# Designing a nanobody against a TfoX N-terminal domain-containing protein

The target is a TfoX N-terminal domain-containing protein from Terriglobia, possibly a single domain of it.

Target sequence: MPNKKEYLEFVTDWLAPLGEISERGMMGGHVLYCDGVVFALVANNVLYLKADDVTRPRFEALGLGPFRPFPDNPGTMQFHLPPAEFFEDSEVMEEWGWAAVEVGRRAQAKRKPKGPRGRKKK

Starting nanobody, numbered sequentially along the chain: DVQLVESGGGVVQPGGSLRLSCVASGYTVSRYSHGWYRQAPGKEREKVAHILINGVTRYADSAKGRFTISRDESKNTVYLQMNSLRPEDTAAYYCRARDLAGRAEYWGQGTLVTVSS

Predicted starting complex, target first:
Amino acid sequence: MPNKKEYLEFVTDWLAPLGEISERGMMGGHVLYCDGVVFALVANNVLYLKADDVTRPRFEALGLGPFRPFPDNPGTMQFHLPPAEFFEDSEVMEEWGWAAVEVGRRAQAKRKPKGPRGRKKK
Amino acid sequence: DVQLVESGGGVVQPGGSLRLSCVASGYTVSRYSHGWYRQAPGKEREKVAHILINGVTRYADSAKGRFTISRDESKNTVYLQMNSLRPEDTAAYYCRARDLAGRAEYWGQGTLVTVSS
């Protein structure tokens, strides 16, 4: 099911307190960025937040199931449902949204090729 | 039992400073988000500041640059440092705690701040 434009606009507006929210189409959905950092995705008109080993226990404690975009990736649950309160309370949105952005920053740092180490001494 | 006890209110001249304390019991402050709210006579209660579980802080426009919310895990306490106080800051100040999902919410009984010459 393709994402509705109205849903994407609602989500983008709701998430705006986190920073500059942008989206990019992908097969079957959209990836969301906050200030250029991947932190969420939208598939079948459902928002999922990026998670890692630091944050995943929070999702699991509340029974917030993972999105499985790739069947051969059982050791890395990268995106999870937010709690329902995420869309009802802006403080809950900021709490979980900022955590997802931090996950994205950690993931981005791991994937960037390390350029030559700059020993900038004058 | 979750309890929040505010203290540190009082009477202060314009331009003065106060530090409000919110001592928590029954939970660890780093596991909940906290907010400071105020209610002046005849007005609706309004949020002044909040601090998320991850430590991110937000301020109402009326408080930015003058007030600082913080927490100290060793004392299980949330603070509101109020500087450059104005008569319009006169209100009862309340501490609020909220769990990670926003499903449980707790309030203190309040502490009175009066800013007058």

All structures and binding effects here are computed predictions, not measurements.

## Round 1

Problem: What is your best estimate: does Leu52→Pro in the binder's CDR2 strengthen, weaken or preserve binding?

Solution: Weakens it, by this estimate. Leu52 rests against the target's helical Glu94 and Glu95, whereas the proline version has no reliable modeled pose. Proline may give up that packing and distort the backbone. The starting design remains the reference, the best so far.

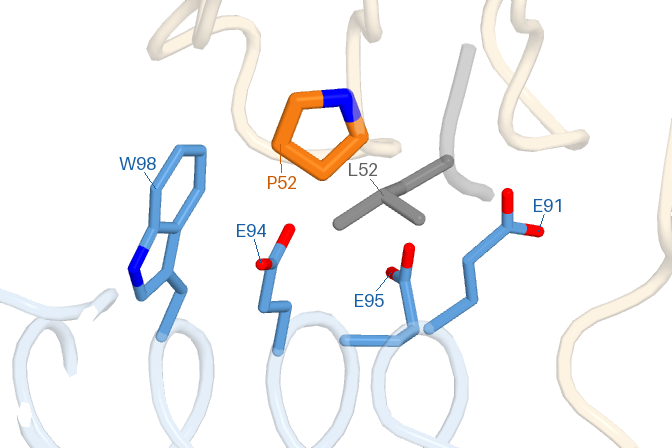
Leu52→Pro near target Glu94 and Glu95, with the old side chain gray, the new one orange and target residues blue. Each close-up shows one of several predicted models, with close polar atoms joined by dashes; a bond that most other predictions lack is treated as absent in the text.

## Round 2

Problem: Would Asn54→Val in CDR2 tighten or loosen the predicted grip?

Solution: Tighten it. Valine keeps asparagine's backbone hydrogen bond to target Glu95 and adds contact with target Ala99. A compact nonpolar side chain plausibly suits alanine's methyl group better than an amide does. This design becomes the reference.

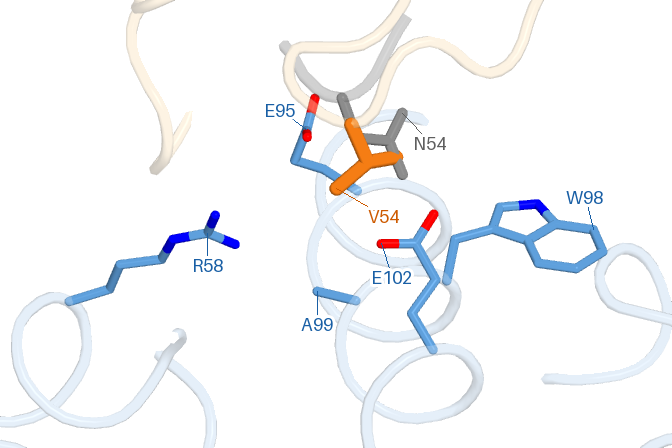
Asn54→Val with target Glu95, Trp98 and Ala99.

## Round 3

Problem: Evaluate how Ser33→Lys in CDR1 affects this binder.

Solution: It is predicted to fall far below the reference. Ser33 only grazes target Glu91 and Glu95, and lysine leaves the complex without a dependable pose. Although its charge complements the glutamates, the long side chain may not fit. Serine stays.

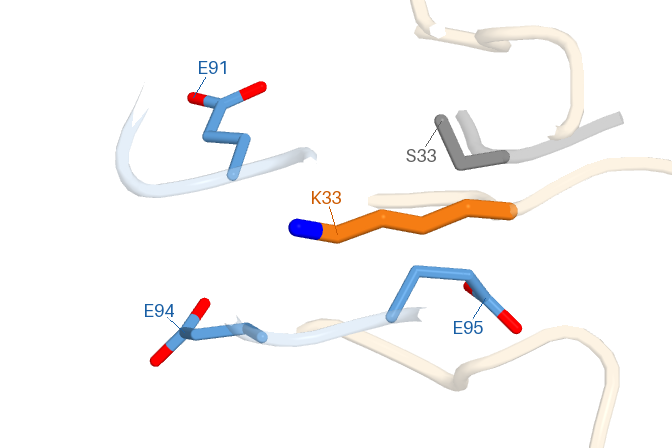
Ser33→Lys with target Glu91, Glu94 and Glu95.

## Round 4

Problem: Is predicted binding gained or reduced with Ala101→Phe in CDR3?

Solution: Reduced. Alanine lightly brushes target Leu62, Glu85, Val92 and Trp96, while phenylalanine presses against Leu62, Pro83 and Trp96. The added contact does not explain the loss, though a rigid ring may sit awkwardly in this largely nonpolar patch. The reference keeps alanine.

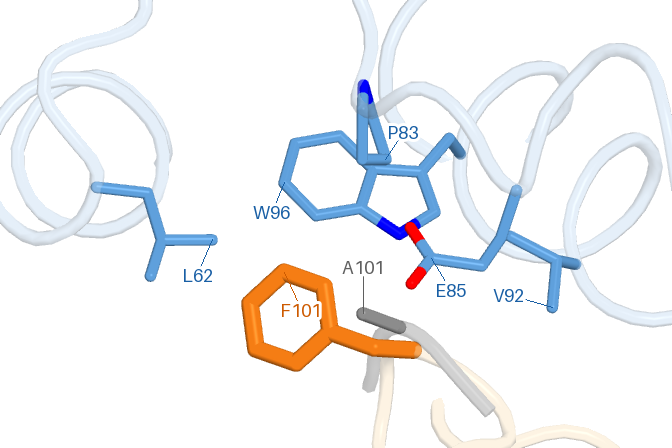
Ala101→Phe with target Leu62, Pro83 and Trp96.

## Round 5

Problem: By your estimate, does Val56→Ser in CDR2 strengthen, weaken or preserve binding?

Solution: Weakens it, the prediction says. Valine lies against target Trp98, but serine merely skims Glu102. Binder Leu52 picks up Trp98 while losing Glu94, binder His50 leaves Glu91, and binder Val54 loses its backbone bond to Glu95. Removing the nonpolar support seems to unsettle the whole loop, so valine stays.

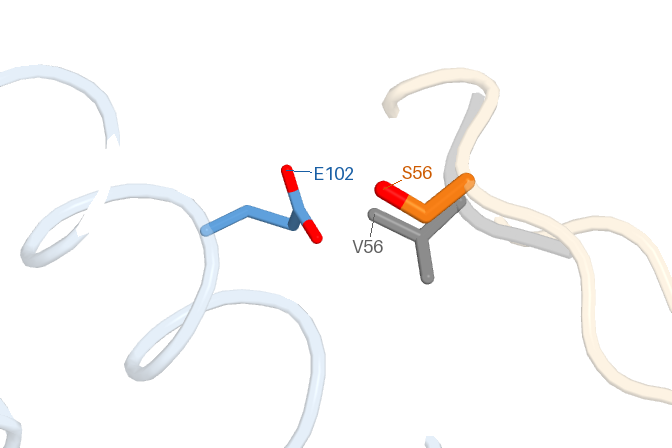
Val56→Ser with target Glu102, the old binder laid onto the new pose.

## Round 6

Problem: Would Arg96→His in CDR3 tighten or loosen the modeled hold on the target?

Solution: Loosen it. Arginine forms a salt bridge with target Glu91. Histidine makes no lasting target contact, and binder His50 also loses its packing on Glu91. Shorter and mostly neutral, histidine probably lacks the reach and charge needed. Arginine is retained.

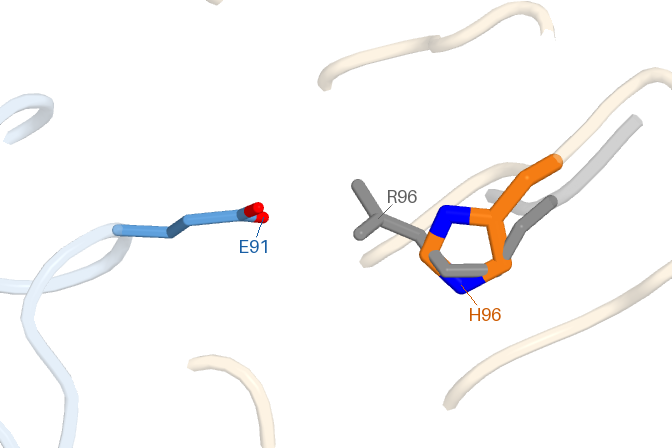
Arg96→His with target Glu91.

## Round 7

Problem: Evaluate Arg103→Ile in CDR3 against the reference.

Solution: It probably underperforms the reference. Arginine both lies against target Glu85 and pairs with its charge, while isoleucine hardly reaches it. A hydrocarbon side chain cannot form that salt bridge, which likely accounts for the loss. The replacement is dropped.

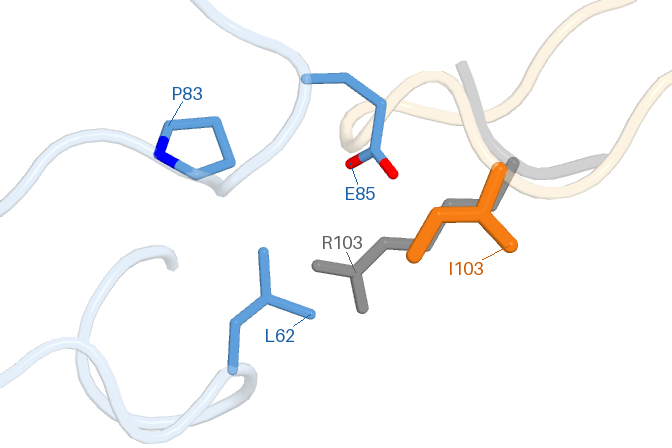
Arg103→Ile with target Leu62, Pro83 and Glu85.

## Round 8

Problem: Is computed binding gained or reduced with Leu52→Phe in CDR2?

Solution: Gained. Phenylalanine keeps leucine's contacts with target Glu94 and Glu95 and extends to Glu91 and Trp98. Its broad nonpolar face seems to cover the tryptophan and the hydrocarbon stems of the glutamates well. Phe52 joins Val54 in the new reference.

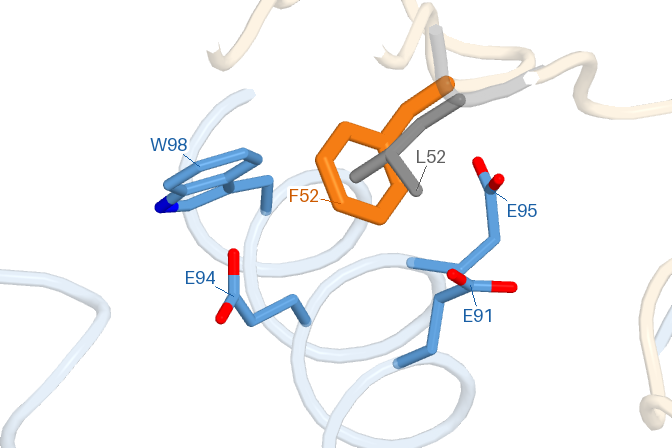
Leu52→Phe with target Glu91, Glu94, Glu95 and Trp98.

## Round 9

Problem: Can you estimate whether Ala101→Leu in CDR3 strengthens, weakens or preserves binding?

Solution: Strengthens it, by this estimate. Where alanine makes only glancing contact, leucine nestles against target Leu62, Pro83, Glu85 and Trp96. Binder Val54 also gains Trp98, although binder Leu100 stops packing against Glu95 and binder Arg103 against Glu85. Given phenylalanine's earlier loss here, the patch appears to prefer a flexible, medium-sized hydrophobic group. Leu101 enters the reference.

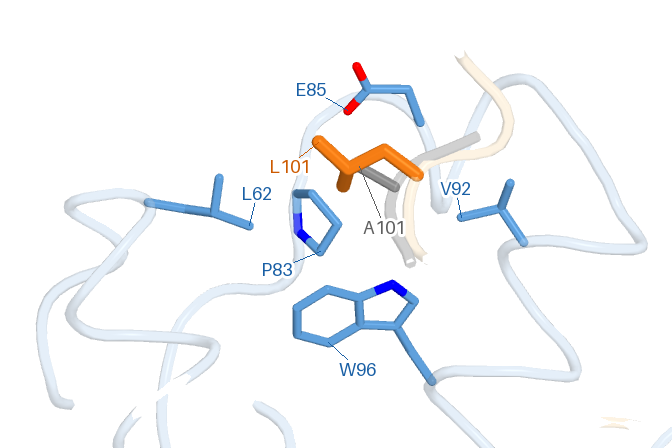
Ala101→Leu with target Leu62, Pro83, Glu85 and Trp96.

## Round 10

Problem: Would Leu100→Ala in CDR3 tighten or loosen the predicted grip?

Solution: Neither, likely. Alanine gives up leucine's packing against target Arg58 and Trp96 but keeps the backbone hydrogen bond to Trp96. This suggests the main chain matters more here than the side chain. With no clear gain, leucine stays.

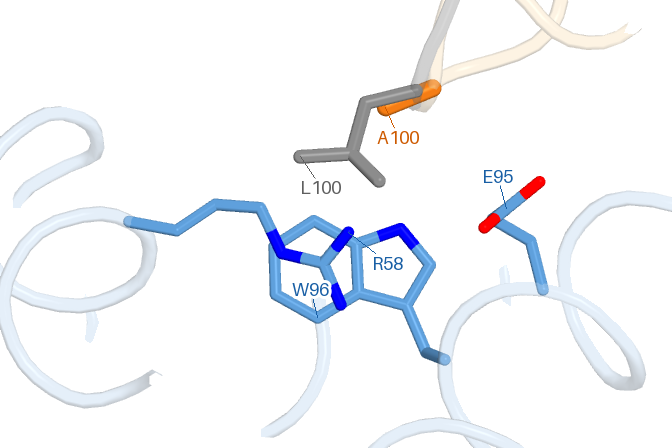
Leu100→Ala with target Arg58 and Trp96.

## Round 11

Problem: Evaluate the effect of Arg58→Lys in the binder's CDR2.

Solution: It probably matches the reference. Lysine forms a salt bridge with target Glu94, just as arginine does, so either long, positive side chain appears sufficient. The reference keeps arginine.

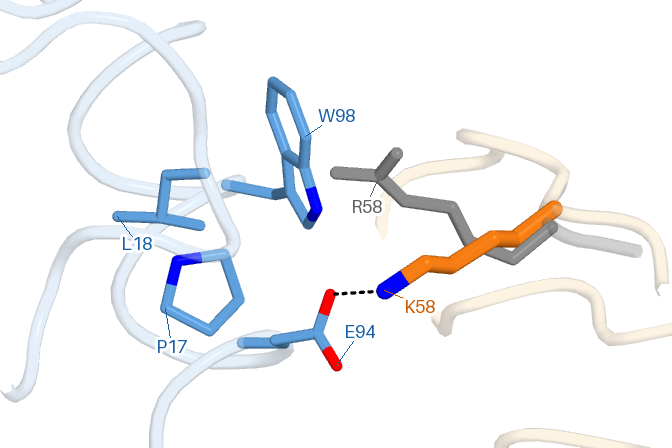
Binder Arg58→Lys with target Glu94 and Trp98.

## Round 12

Problem: Is expected binding gained or reduced with Ser33→Asp in CDR1?

Solution: Reduced. Serine just brushes target Glu95, and aspartate puts a negative charge close to that glutamate, probably causing repulsion. Since lysine also fares poorly, this position seems to suit a small, neutral residue. Serine remains.

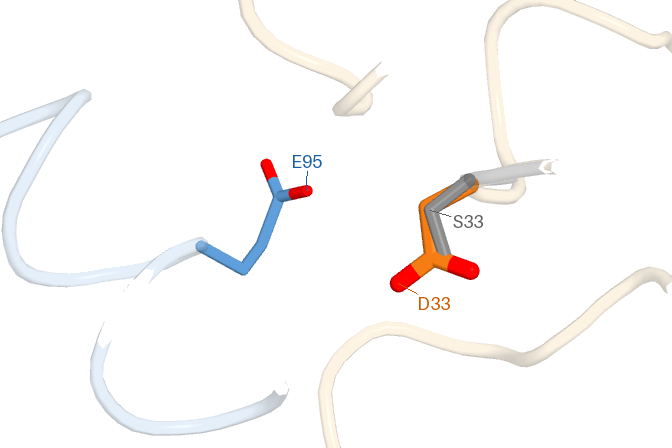
Ser33→Asp with target Glu95.

## Round 13

Problem: What would you estimate for Ile53→Tyr in CDR2: stronger, weaker or preserved binding?

Solution: Weaker, by this estimate. Tyrosine keeps isoleucine's packing and backbone bond with target Glu95, and adds packing and a hydrogen bond with target Arg58. However, binder Leu101 loses contact with target Trp96. The larger ring may gain its contacts at the expense of CDR3's fit, so isoleucine is kept.

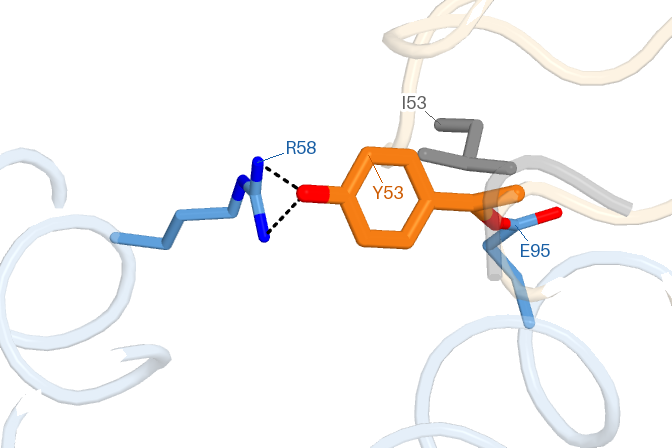
Ile53→Tyr with target Arg58 and Glu95.

## Round 14

Problem: Would His50→Glu in CDR2 tighten or loosen the computed grip?

Solution: Loosen it. Histidine sits against target Glu91, whereas glutamate brings a like charge near target Glu94. Binder Arg98 gains packing with Glu91, but this apparently fails to offset repulsion from the acidic helix. Histidine stays.

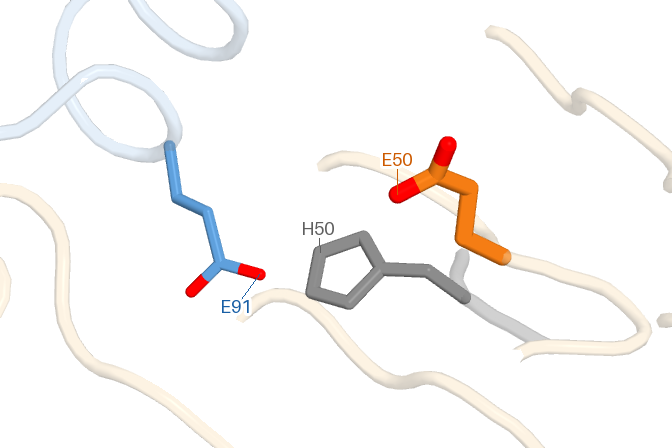
His50→Glu with target Glu91.

## Round 15

Problem: Evaluate how Arg96→Asn in CDR3 compares with the reference.

Solution: It is expected to underperform the reference. The salt bridge to target Glu91 disappears, and asparagine finds no stable partner on the target. As with histidine, polarity alone seems no substitute for arginine's length and charge. The replacement is set aside.

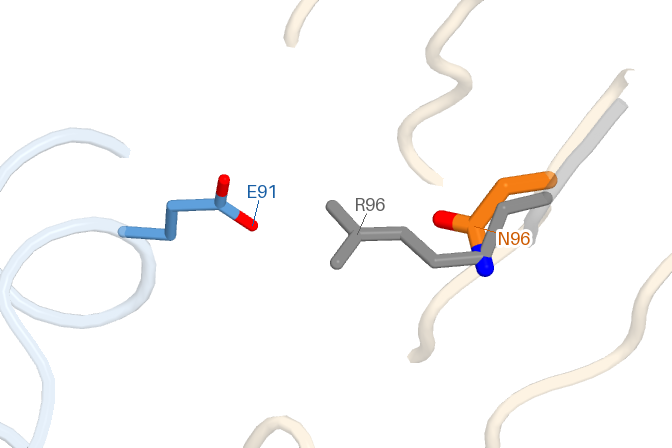
Arg96→Asn with target Glu91.

## Round 16

Problem: Is predicted binding gained or reduced with Val54→Asn in CDR2?

Solution: Reduced. Valine now contacts target Trp98, Ala99 and Glu102, besides its backbone bond to Glu95. Restoring asparagine changes the pose: it hydrogen-bonds to the backbone of target Ala16 and Pro17 and lies against Pro17, Leu18 and Gly19. Valine's packing may help hold the earlier pose, and valine is retained.

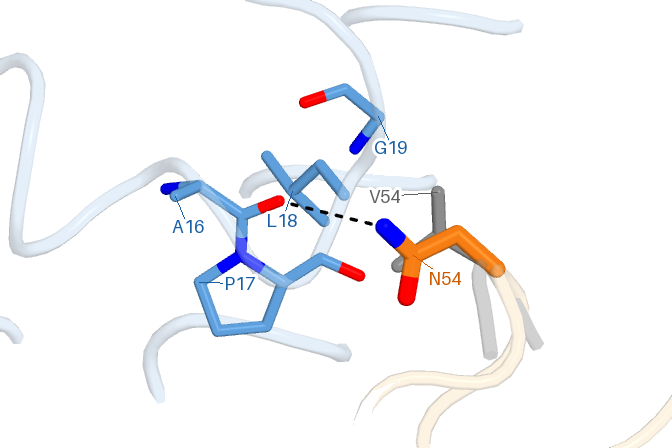
Val54→Asn with target Ala16, Pro17, Leu18 and Gly19, the old binder laid onto the new pose.

## Round 17

Problem: Give your best estimate: does Phe52→His in CDR2 strengthen, weaken or preserve binding?

Solution: Weakens it greatly, by this estimate. Histidine keeps phenylalanine's contacts with target Glu94, Glu95 and Trp98 and adds a hydrogen bond to Glu94. Binder Ser33 also gains a hydrogen bond to Glu95, and binder Arg98 packs against Glu91. These contacts do not explain the drop, though burying a polar ring may be costly. Phenylalanine stays.

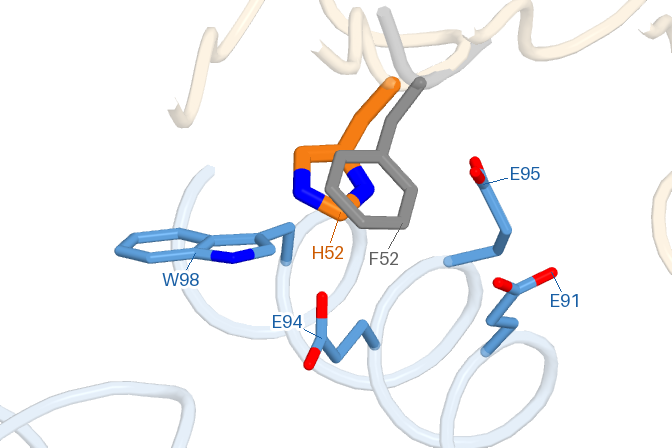
Phe52→His with target Glu94, Glu95 and Trp98.

## Round 18

Problem: Would Leu100→Asn in CDR3 tighten or loosen the modeled grip?

Solution: Probably neither. Asparagine loses leucine's contact with target Arg58 but keeps both the packing and the backbone bond with target Trp96. That bond survives with all three residues tried, which may explain the position's tolerance. The reference is unchanged.

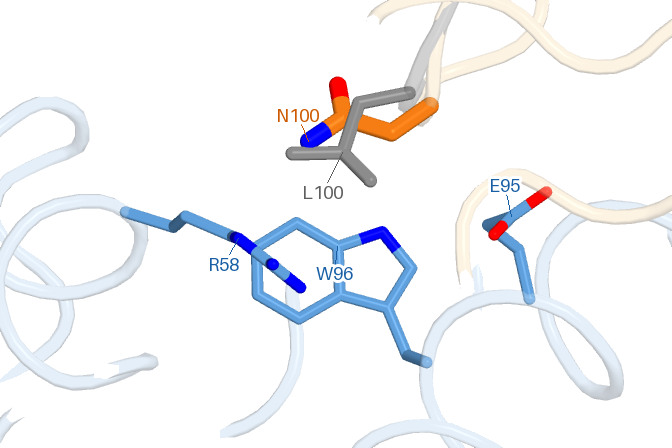
Leu100→Asn with target Arg58 and Trp96.

## Round 19

Problem: Evaluate how Val54→Arg in CDR2 affects this binder.

Solution: It is predicted to roughly match the reference, in a different pose. Valine's contacts with target Glu95, Ala99 and Glu102 give way to packing against Leu18 and a salt bridge with Asp35, while contact with Trp98 persists. The new interactions may compensate for the old, but they bring no clear advantage, so valine remains.

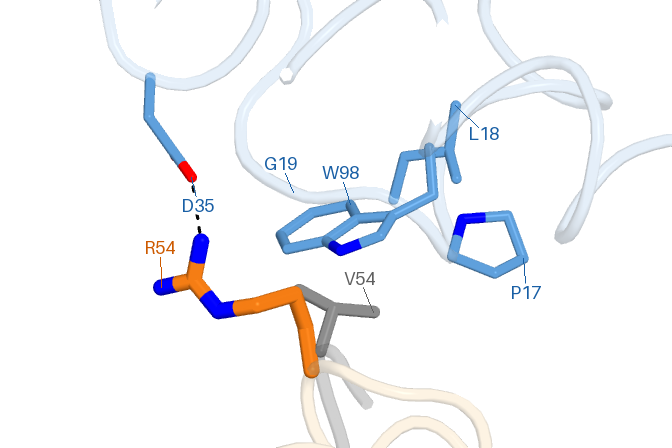
Val54→Arg with target Leu18, Asp35 and Trp98, the old binder laid onto the new pose.

## What the predictions favor

The best design carries Leu52→Phe, Asn54→Val and Ala101→Leu. It is predicted to bind far better than the starting nanobody, and its interface is modeled with confidence.

Final sequence: DVQLVESGGGVVQPGGSLRLSCVASGYTVSRYSHGWYRQAPGKEREKVAHIFIVGVTRYADSAKGRFTISRDESKNTVYLQMNSLRPEDTAAYYCRARDLLGRAEYWGQGTLVTVSS

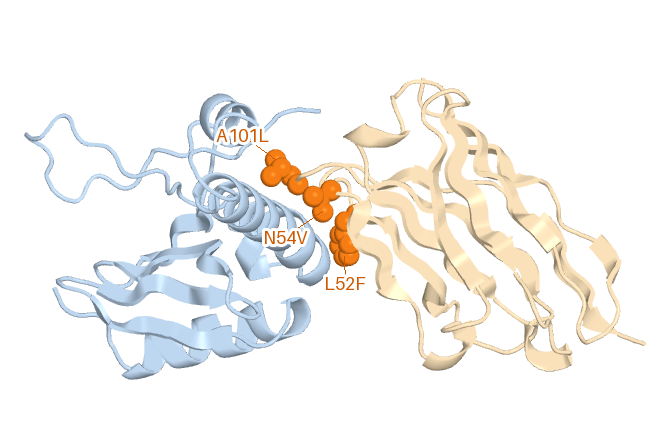
The final complex, with the target pale blue, the binder pale orange and side chains that differ from the start as orange spheres.

Against this acidic, mostly helical surface, the predictions favor long, positive side chains that reach a partner. Binder Arg96 pairs with target Glu91, and Arg103 with Glu85. Arginine or lysine at binder position 58 pairs with Glu94. Binder Lys47, in the framework, bridges to Glu91, and Arg98 to Asp89 and Glu91, though neither binder residue is varied.

They also favor well-fitted nonpolar groups: binder Phe52, Val54 and Val56 around target Trp98, and binder Leu101 against target Leu62, Pro83 and Trp96. Binder Ile53 and Val54 make backbone bonds to target Glu95. Binder position 100 makes one to Trp96 and accepts leucine, alanine or asparagine.

On the binder, the predictions argue against acids at 33 or 50, lysine at 33, proline or histidine at 52, small polar residues at 54 or 56, and large rings at 53 or 101. They also discourage giving up the salt bridges at 96 and 103. Extra contacts alone do not ensure better predicted binding, because shape and polarity appear to matter as well.